Researcher: The starting design is a minibinder of 82 residues against a DUF1579 domain-containing protein from Devosia insulae. How does it sit?

Target sequence: MTDSTQPQAQQSPTPDPALARLADLVGTWTIKGRPLGADEDNIRGETTFAWLEGEQETSFFLTQDMEMDYDGQKIRSHELIGYDPKAGTFASLVFSNMAPDPWPYEWDVDGDDITISIHKAPMDATFTGKFAPDRQSFSGGWRPAPGADKAVNAPYDLVATRSG

Starting binder: MILREAYEELVKLQKSGLPAEEQREILREYKKEMKKEYGSDDELKQYYFLFKRYIYMFLAADPEEQEEIIRELRKVVEKAEQ

Structure prediction before any mutation:
Amino acid sequence: MTDSTQPQAQQSPTPDPALARLADLVGTWTIKGRPLGADEDNIRGETTFAWLEGEQETSFFLTQDMEMDYDGQKIRSHELIGYDPKAGTFASLVFSNMAPDPWPYEWDVDGDDITISIHKAPMDATFTGKFAPDRQSFSGGWRPAPGADKAVNAPYDLVATRSG
Amino acid sequence: MILREAYEELVKLQKSGLPAEEQREILREYKKEMKKEYGSDDELKQYYFLFKRYIYMFLAADPEEQEEIIRELRKVVEKAEQ
């Protein structure tokens, strides 16, 4: 009696453990900020990060749903952030009320450090930020790349404070 | 045109040597006028938002960056005058 079994079984993919690096973002945050050159906060918003499937262990993506008032200009966006194993960072797409096409961003979250960038014309800018030690806030700023259109990539700073 | 007047004020301020706080006060009045002229018109409000972005960048910039900001704003003004 012989058993010539078993061809390889197909396994459903599972989320990459690297997604745990995004876990401290989960929750709702109040945003306050200002353009460089302003002497008071005139950027306000709220953003919520959540696992697409409700839990980290079952989700390939972290979602971000944001609304922001940028000095009187209303911005609303939805973003899905997933792991890119070749880059060792996270790739995302942002859909917003400001443009008809989705915009590709790259996130790198490493310990306390948050870096987000976009390099698709006319957008060419980087956010550099940092979690506070207690993880109840993070802060940083968007800056244009050298030579980038400054009006499109206008620099500003923000602080996000956890509210839920 | 208020946008042209605001542009000319930035050129003047770049050369003025005034403290940033005083420059901000002067430019606040131009922001108010731009809001009155452009802020409620869907087509024109883009100029109001763009003008505000240029003001903030100007107030945060060193002289070399201010030169670049003035050149970019000039293009916006010329386009608006077409």

Modeller: Its third helix lies across several target loops and neighbouring strand residues. On that helix, Phe49, Lys52 and Arg53 meet the target's Asp71 to Gln73; Tyr56 and Ala60 meet the region from Pro35 to Asn42; and Tyr54 and Met57 rest on the Lys150 to Pro155 loop. From the flanking helices, Arg24 reaches the target's Gly37 and Asp39, and Glu68 pairs with its Lys150. All structures and outcomes here are computed, not measured, and real binding may differ.

Researcher: What happens with leucine in place of Arg24 and histidine in place of Tyr56?

Modeller: Predicted binding is greatly reduced, and no reliable pose emerges. Arg24 hydrogen-bonds to the backbone of the target's Gly37, which leucine's side chain cannot do. Histidine may be too short to match Tyr56's hydrogen bond to the target's Asn42. Either loss could be responsible.

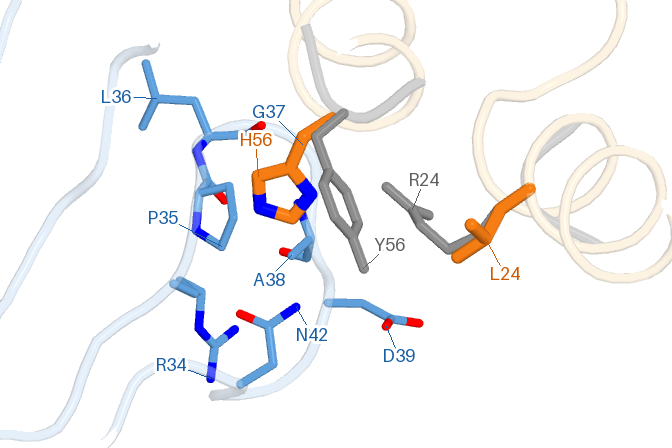
Leu24 and His56 (orange, old side chains gray) laid onto the earlier pose near target Pro35, Gly37, Asp39 and Asn42 (blue). Dashes in these pictures mark polar contacts in a single prediction; a bond that most other predictions lack is treated as absent in the text.

Researcher: And leucine in place of Arg24, with glutamine in place of Leu59 and arginine in place of Glu68?

Modeller: The predicted effect is strongly negative, again without a dependable pose. Leu59 only grazes the target's Gly37, but Arg24 is gone and a positive charge replaces Lys150's acidic partner. Repulsion may contribute.

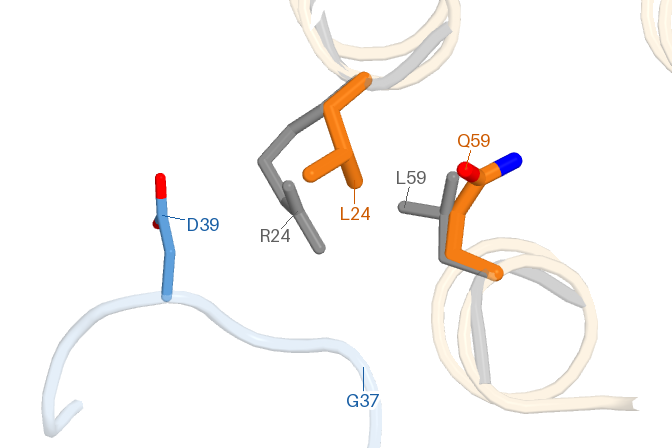
Leu24 and Gln59 laid onto the earlier pose beside target Gly37 and Asp39.

Researcher: What about tryptophan in place of Tyr54?

Modeller: It underperforms badly in silico. Tyr54 rests against the target's Ala151, whereas the variant cannot be placed with confidence. The double ring is probably too bulky there.

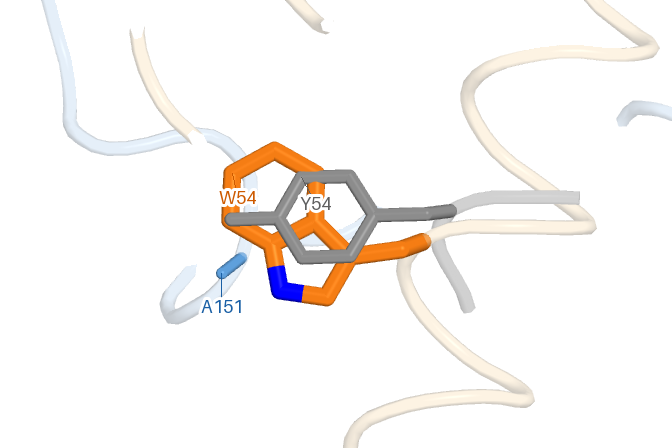
Tryptophan in place of Tyr54, with target Ala151.

Researcher: Serine in place of Leu50 and arginine in place of Ala60?

Modeller: The pair is predicted to diminish binding sharply, leaving the pose uncertain. Leu50 just brushes the target's Ala151, while Ala60 sits against its Leu36. A long, charged arginine may not fit that nonpolar spot, though serine could share the blame.

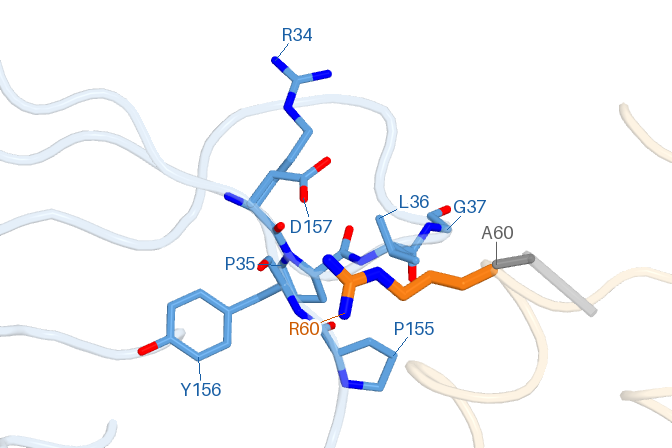
Arginine in place of Ala60, laid onto the earlier pose near target Leu36 and Pro155.

Researcher: How does glutamine in place of Met57 fare?

Modeller: Predicted binding is much reduced, with no trustworthy pose. Methionine lies against the target's Lys150, Ala154 and Pro155, and in this design a polar amide seems a poor replacement.

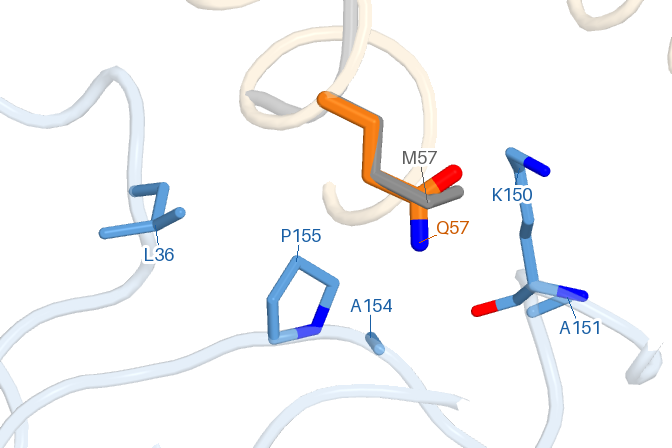
Glutamine in place of Met57, laid onto the earlier pose near target Lys150, Ala154 and Pro155.

Researcher: Take glutamine in place of Arg24, asparagine in place of Phe49 and histidine in place of Leu59.

Modeller: That variant heavily underperforms in silico and has no settled pose. It gives up the positive charge near the target's Asp39 and the ring covering its Gly72 and Gln73, and the effects cannot be separated. The starting design remains the current lead.

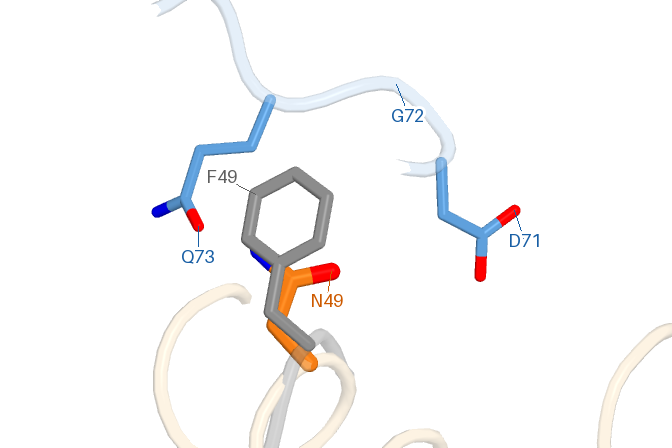
Asparagine in place of Phe49, laid onto the earlier pose beside target Asp71, Gly72 and Gln73.

Researcher: What about valine in place of Ile26 and glutamine in place of Glu72?

Modeller: Predicted binding is improved, and this becomes the current lead. Neither original residue has a lasting target contact, nor does Val26. The binder's Gln72 now brushes the target's Lys150, whose salt bridge moves from Glu68 to Glu65. That rearrangement may help, but neither substitution is isolated.

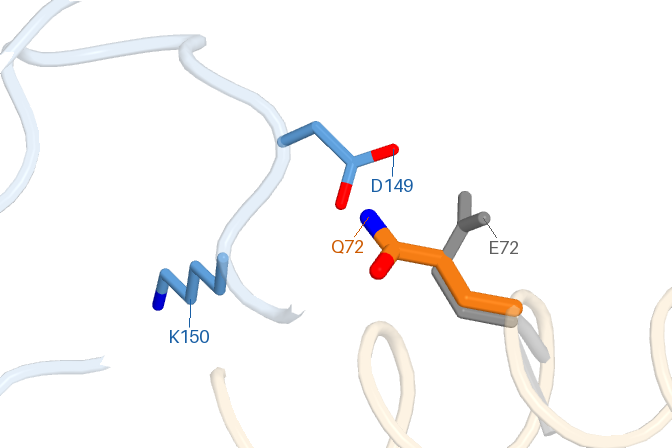
Glutamine in place of Glu72, near target Asp149 and Lys150.

Researcher: Next, alanine in place of Val11, phenylalanine in place of Tyr54 and glutamine in place of Met57?

Modeller: The predicted effect is strongly negative, and no convincing pose is found. Val11 makes no regular target contact, while the other two positions both rest on the target's Ala151. Gln57 is a suspect, given its earlier result alone.

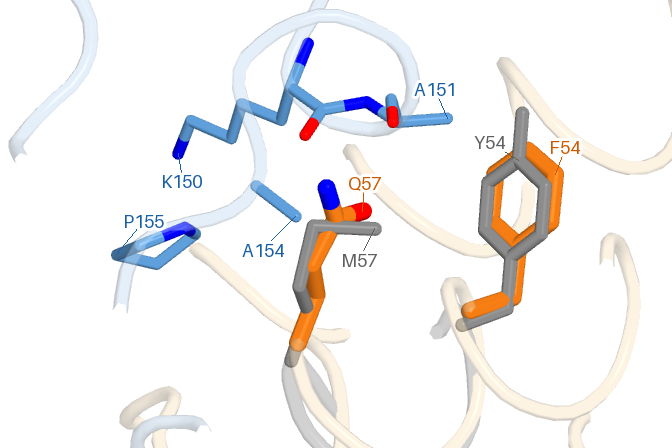
Gln57 and Phe54 laid onto the earlier pose near target Lys150, Ala151 and Pro155.

Researcher: And phenylalanine in place of Met34, on the binder's second helix?

Modeller: It underperforms the current lead in silico. Neither side chain holds a target contact. The binder's Tyr56 gains a hydrogen bond and packing with the target's Asp71, but Glu65 loses its salt bridge to Lys150, so the effect is presumably indirect.

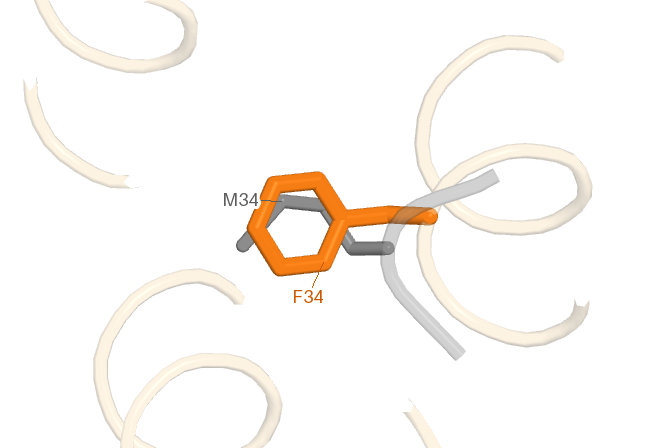
Phenylalanine in place of Met34, with no target residue close enough to draw.

Researcher: Does glutamine in place of Met57, alone, behave differently on the current lead?

Modeller: Predicted binding is again greatly reduced, although this time there is a pose. Glutamine keeps methionine's packing on the target's Lys150 and Pro155, trades Ala151 for Ala154, and hydrogen-bonds to the Lys150 backbone. These contacts do not explain the drop.

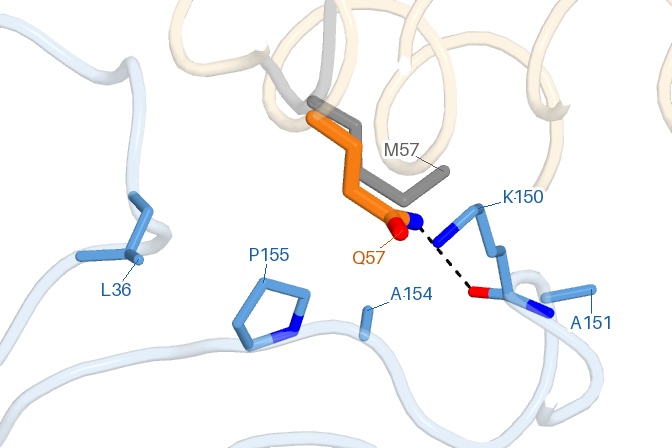
Glutamine in place of Met57, near target Lys150, Ala151, Ala154 and Pro155.

Researcher: What does isoleucine in place of Arg53 do?

Modeller: It is predicted to diminish binding severely, with no reliable placement. Arg53 links two parts of the target, hydrogen-bonding to Gln73 and the Ala151 backbone while lying against Ala154. Isoleucine lacks both the reach and the donors, which probably explains the loss.

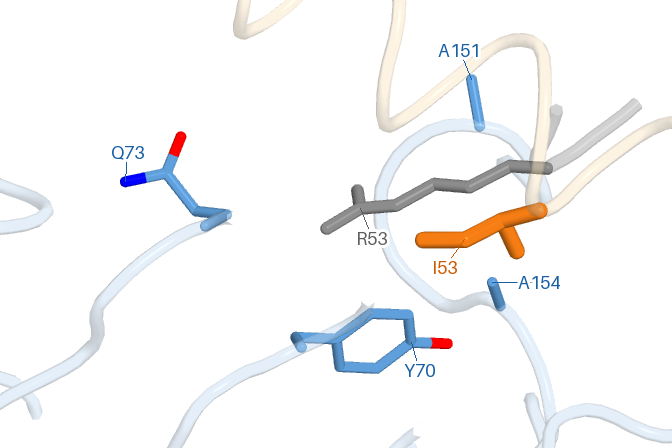
Isoleucine in place of Arg53, near target Gln73, Ala151 and Ala154.

Researcher: And phenylalanine in place of Tyr54 by itself?

Modeller: It outperforms in silico and is carried forward. The ring stays on the target's Ala151. The binder's Leu50, Tyr56 and Met57 gain packing on Ala151, Gly37 and Ala154 respectively, though Arg53 loses its backbone hydrogen bond. Dropping the hydroxyl may let the helix settle closer, consistent with tryptophan being too large.

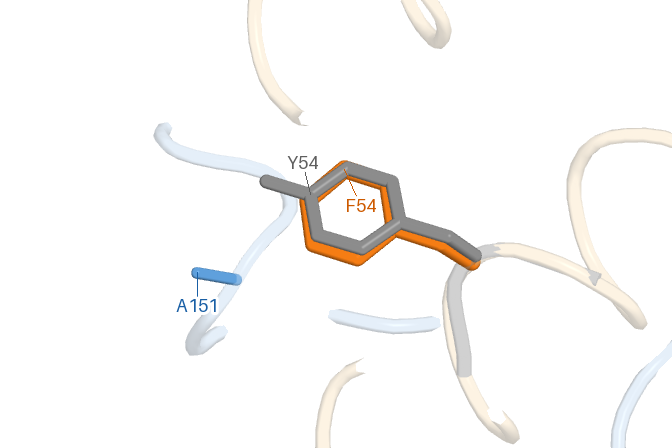
Phenylalanine in place of Tyr54, against target Ala151.

Researcher: With Phe54 present, what about glutamine in place of Met57?

Modeller: The predicted effect is strongly negative. Methionine's packing on the target's Lys150, Ala154 and Pro155 gives way to an uncertain pose, so Phe54 is not enough to accommodate glutamine.

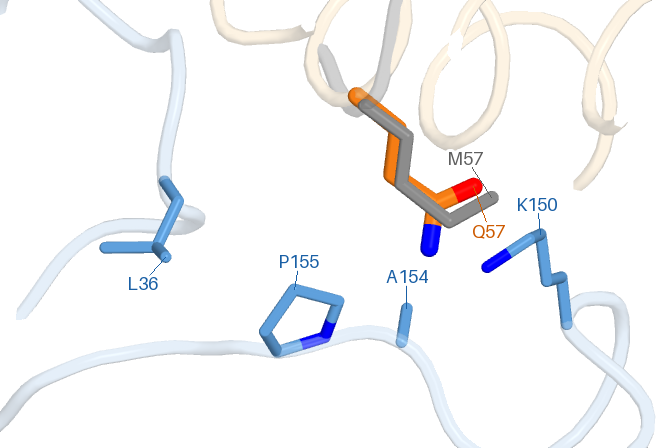
Glutamine in place of Met57, laid onto the earlier pose beside target Leu36, Lys150, Ala154 and Pro155.

Researcher: Suppose asparagine in place of Gln46 and valine in place of Ile55 accompany glutamine in place of Met57.

Modeller: Together they are predicted to boost binding, and all three enter the current lead. Gln57 hydrogen-bonds to the target's Lys150 backbone and keeps the packing on Ala154 and Pro155, while Arg53 regains its bond to Ala151. Asn46 newly grazes the target's Gln73; position 55 still has no lasting contact. Compared with the previous step, one or both companions evidently make glutamine workable, perhaps by adjusting how the helix sits.

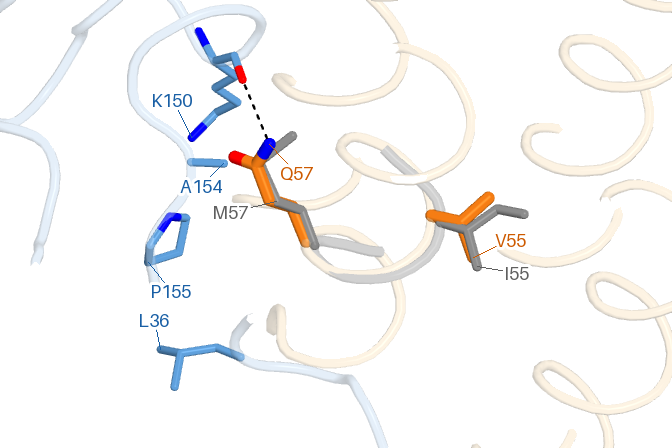
Gln57 and Val55, with target Lys150, Ala154 and Pro155.

Researcher: How about phenylalanine in place of Leu50, valine in place of Ile69 and tryptophan in place of Gln72?

Modeller: Predicted binding is greatly reduced, and the pose becomes unreliable. In the current lead, Leu50 rests on the target's Ala151, and Ile69 and Gln72 flank its Lys150, with Gln72 bonding to the backbone. Two bulky rings and a shortened side chain may spoil that fit.

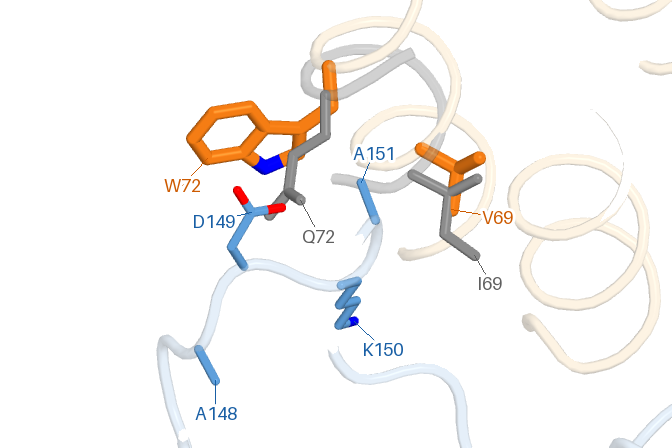
Trp72 and Val69 near target Asp149, Lys150 and Ala151.

Researcher: And alanine in place of Val76 with arginine in place of Lys79?

Modeller: The predicted effect is negative. These fourth-helix positions have no steady target contact before or after. Tyr56 picks up the target's Asp71, but Arg24 loses its salt bridge and packing with Asp39, and Phe54 leaves Lys150. An indirect shift seems likely.

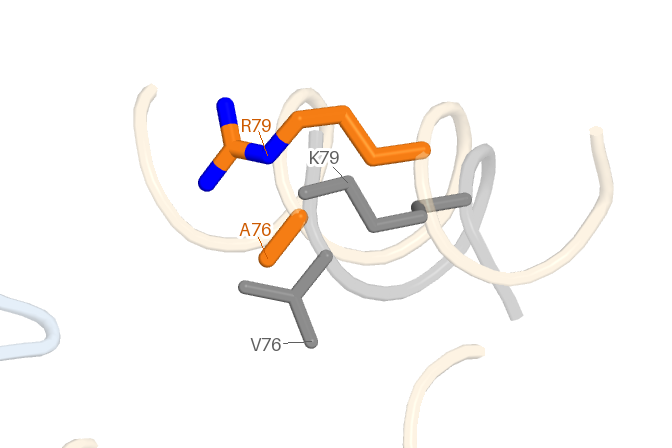
Ala76 and Arg79, with no target residue close enough to draw.

Researcher: Which design is best overall?

Modeller: The one carrying Val26, Asn46, Phe54, Val55, Gln57 and Gln72. Its predicted binding is greatly improved over the start, and its modelled interface is confident.

Final binder: MILREAYEELVKLQKSGLPAEEQREVLREYKKEMKKEYGSDDELKNYYFLFKRFVYQFLAADPEEQEEIIRQLRKVVEKAEQ

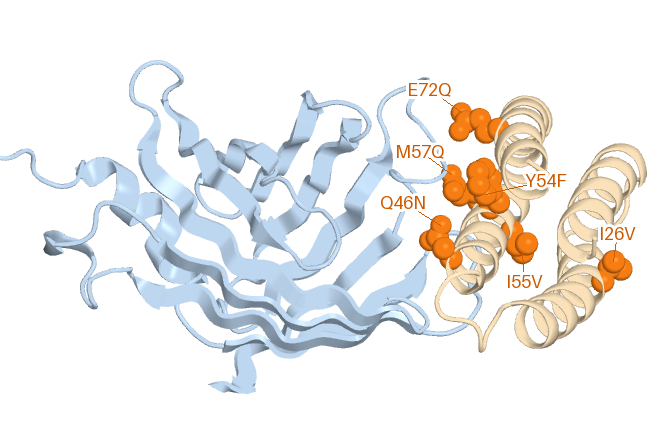
The final complex, with the target pale blue, the binder pale orange and side chains that differ from the start as orange spheres.

Researcher: So what does this target want from a binder?

Modeller: The predictions favor a close fit around the target's Lys150 loop: a hydroxyl-free ring at binder position 54, with Leu50 and Ile69 packing nearby, Glu65 pairing with the lysine and Gln72 bonding to its backbone. Position 57 favors methionine unless glutamine comes with Asn46 and Val55. Arg53 supplies long-reaching donors between this loop and the target's Gln73.

Elsewhere, the best design offers positive charges to the target's acids, with Arg24 and Arg28 at Asp39 and Lys52 at Asp71. It keeps aromatic rings at 49 and 56 and a small alanine at 60, though changes to these three and Arg24 appear only in combinations. The predictions argue against tryptophan at 54, isoleucine at 53 and glutamine alone at 57, and against assuming that positions outside the interface are free to change.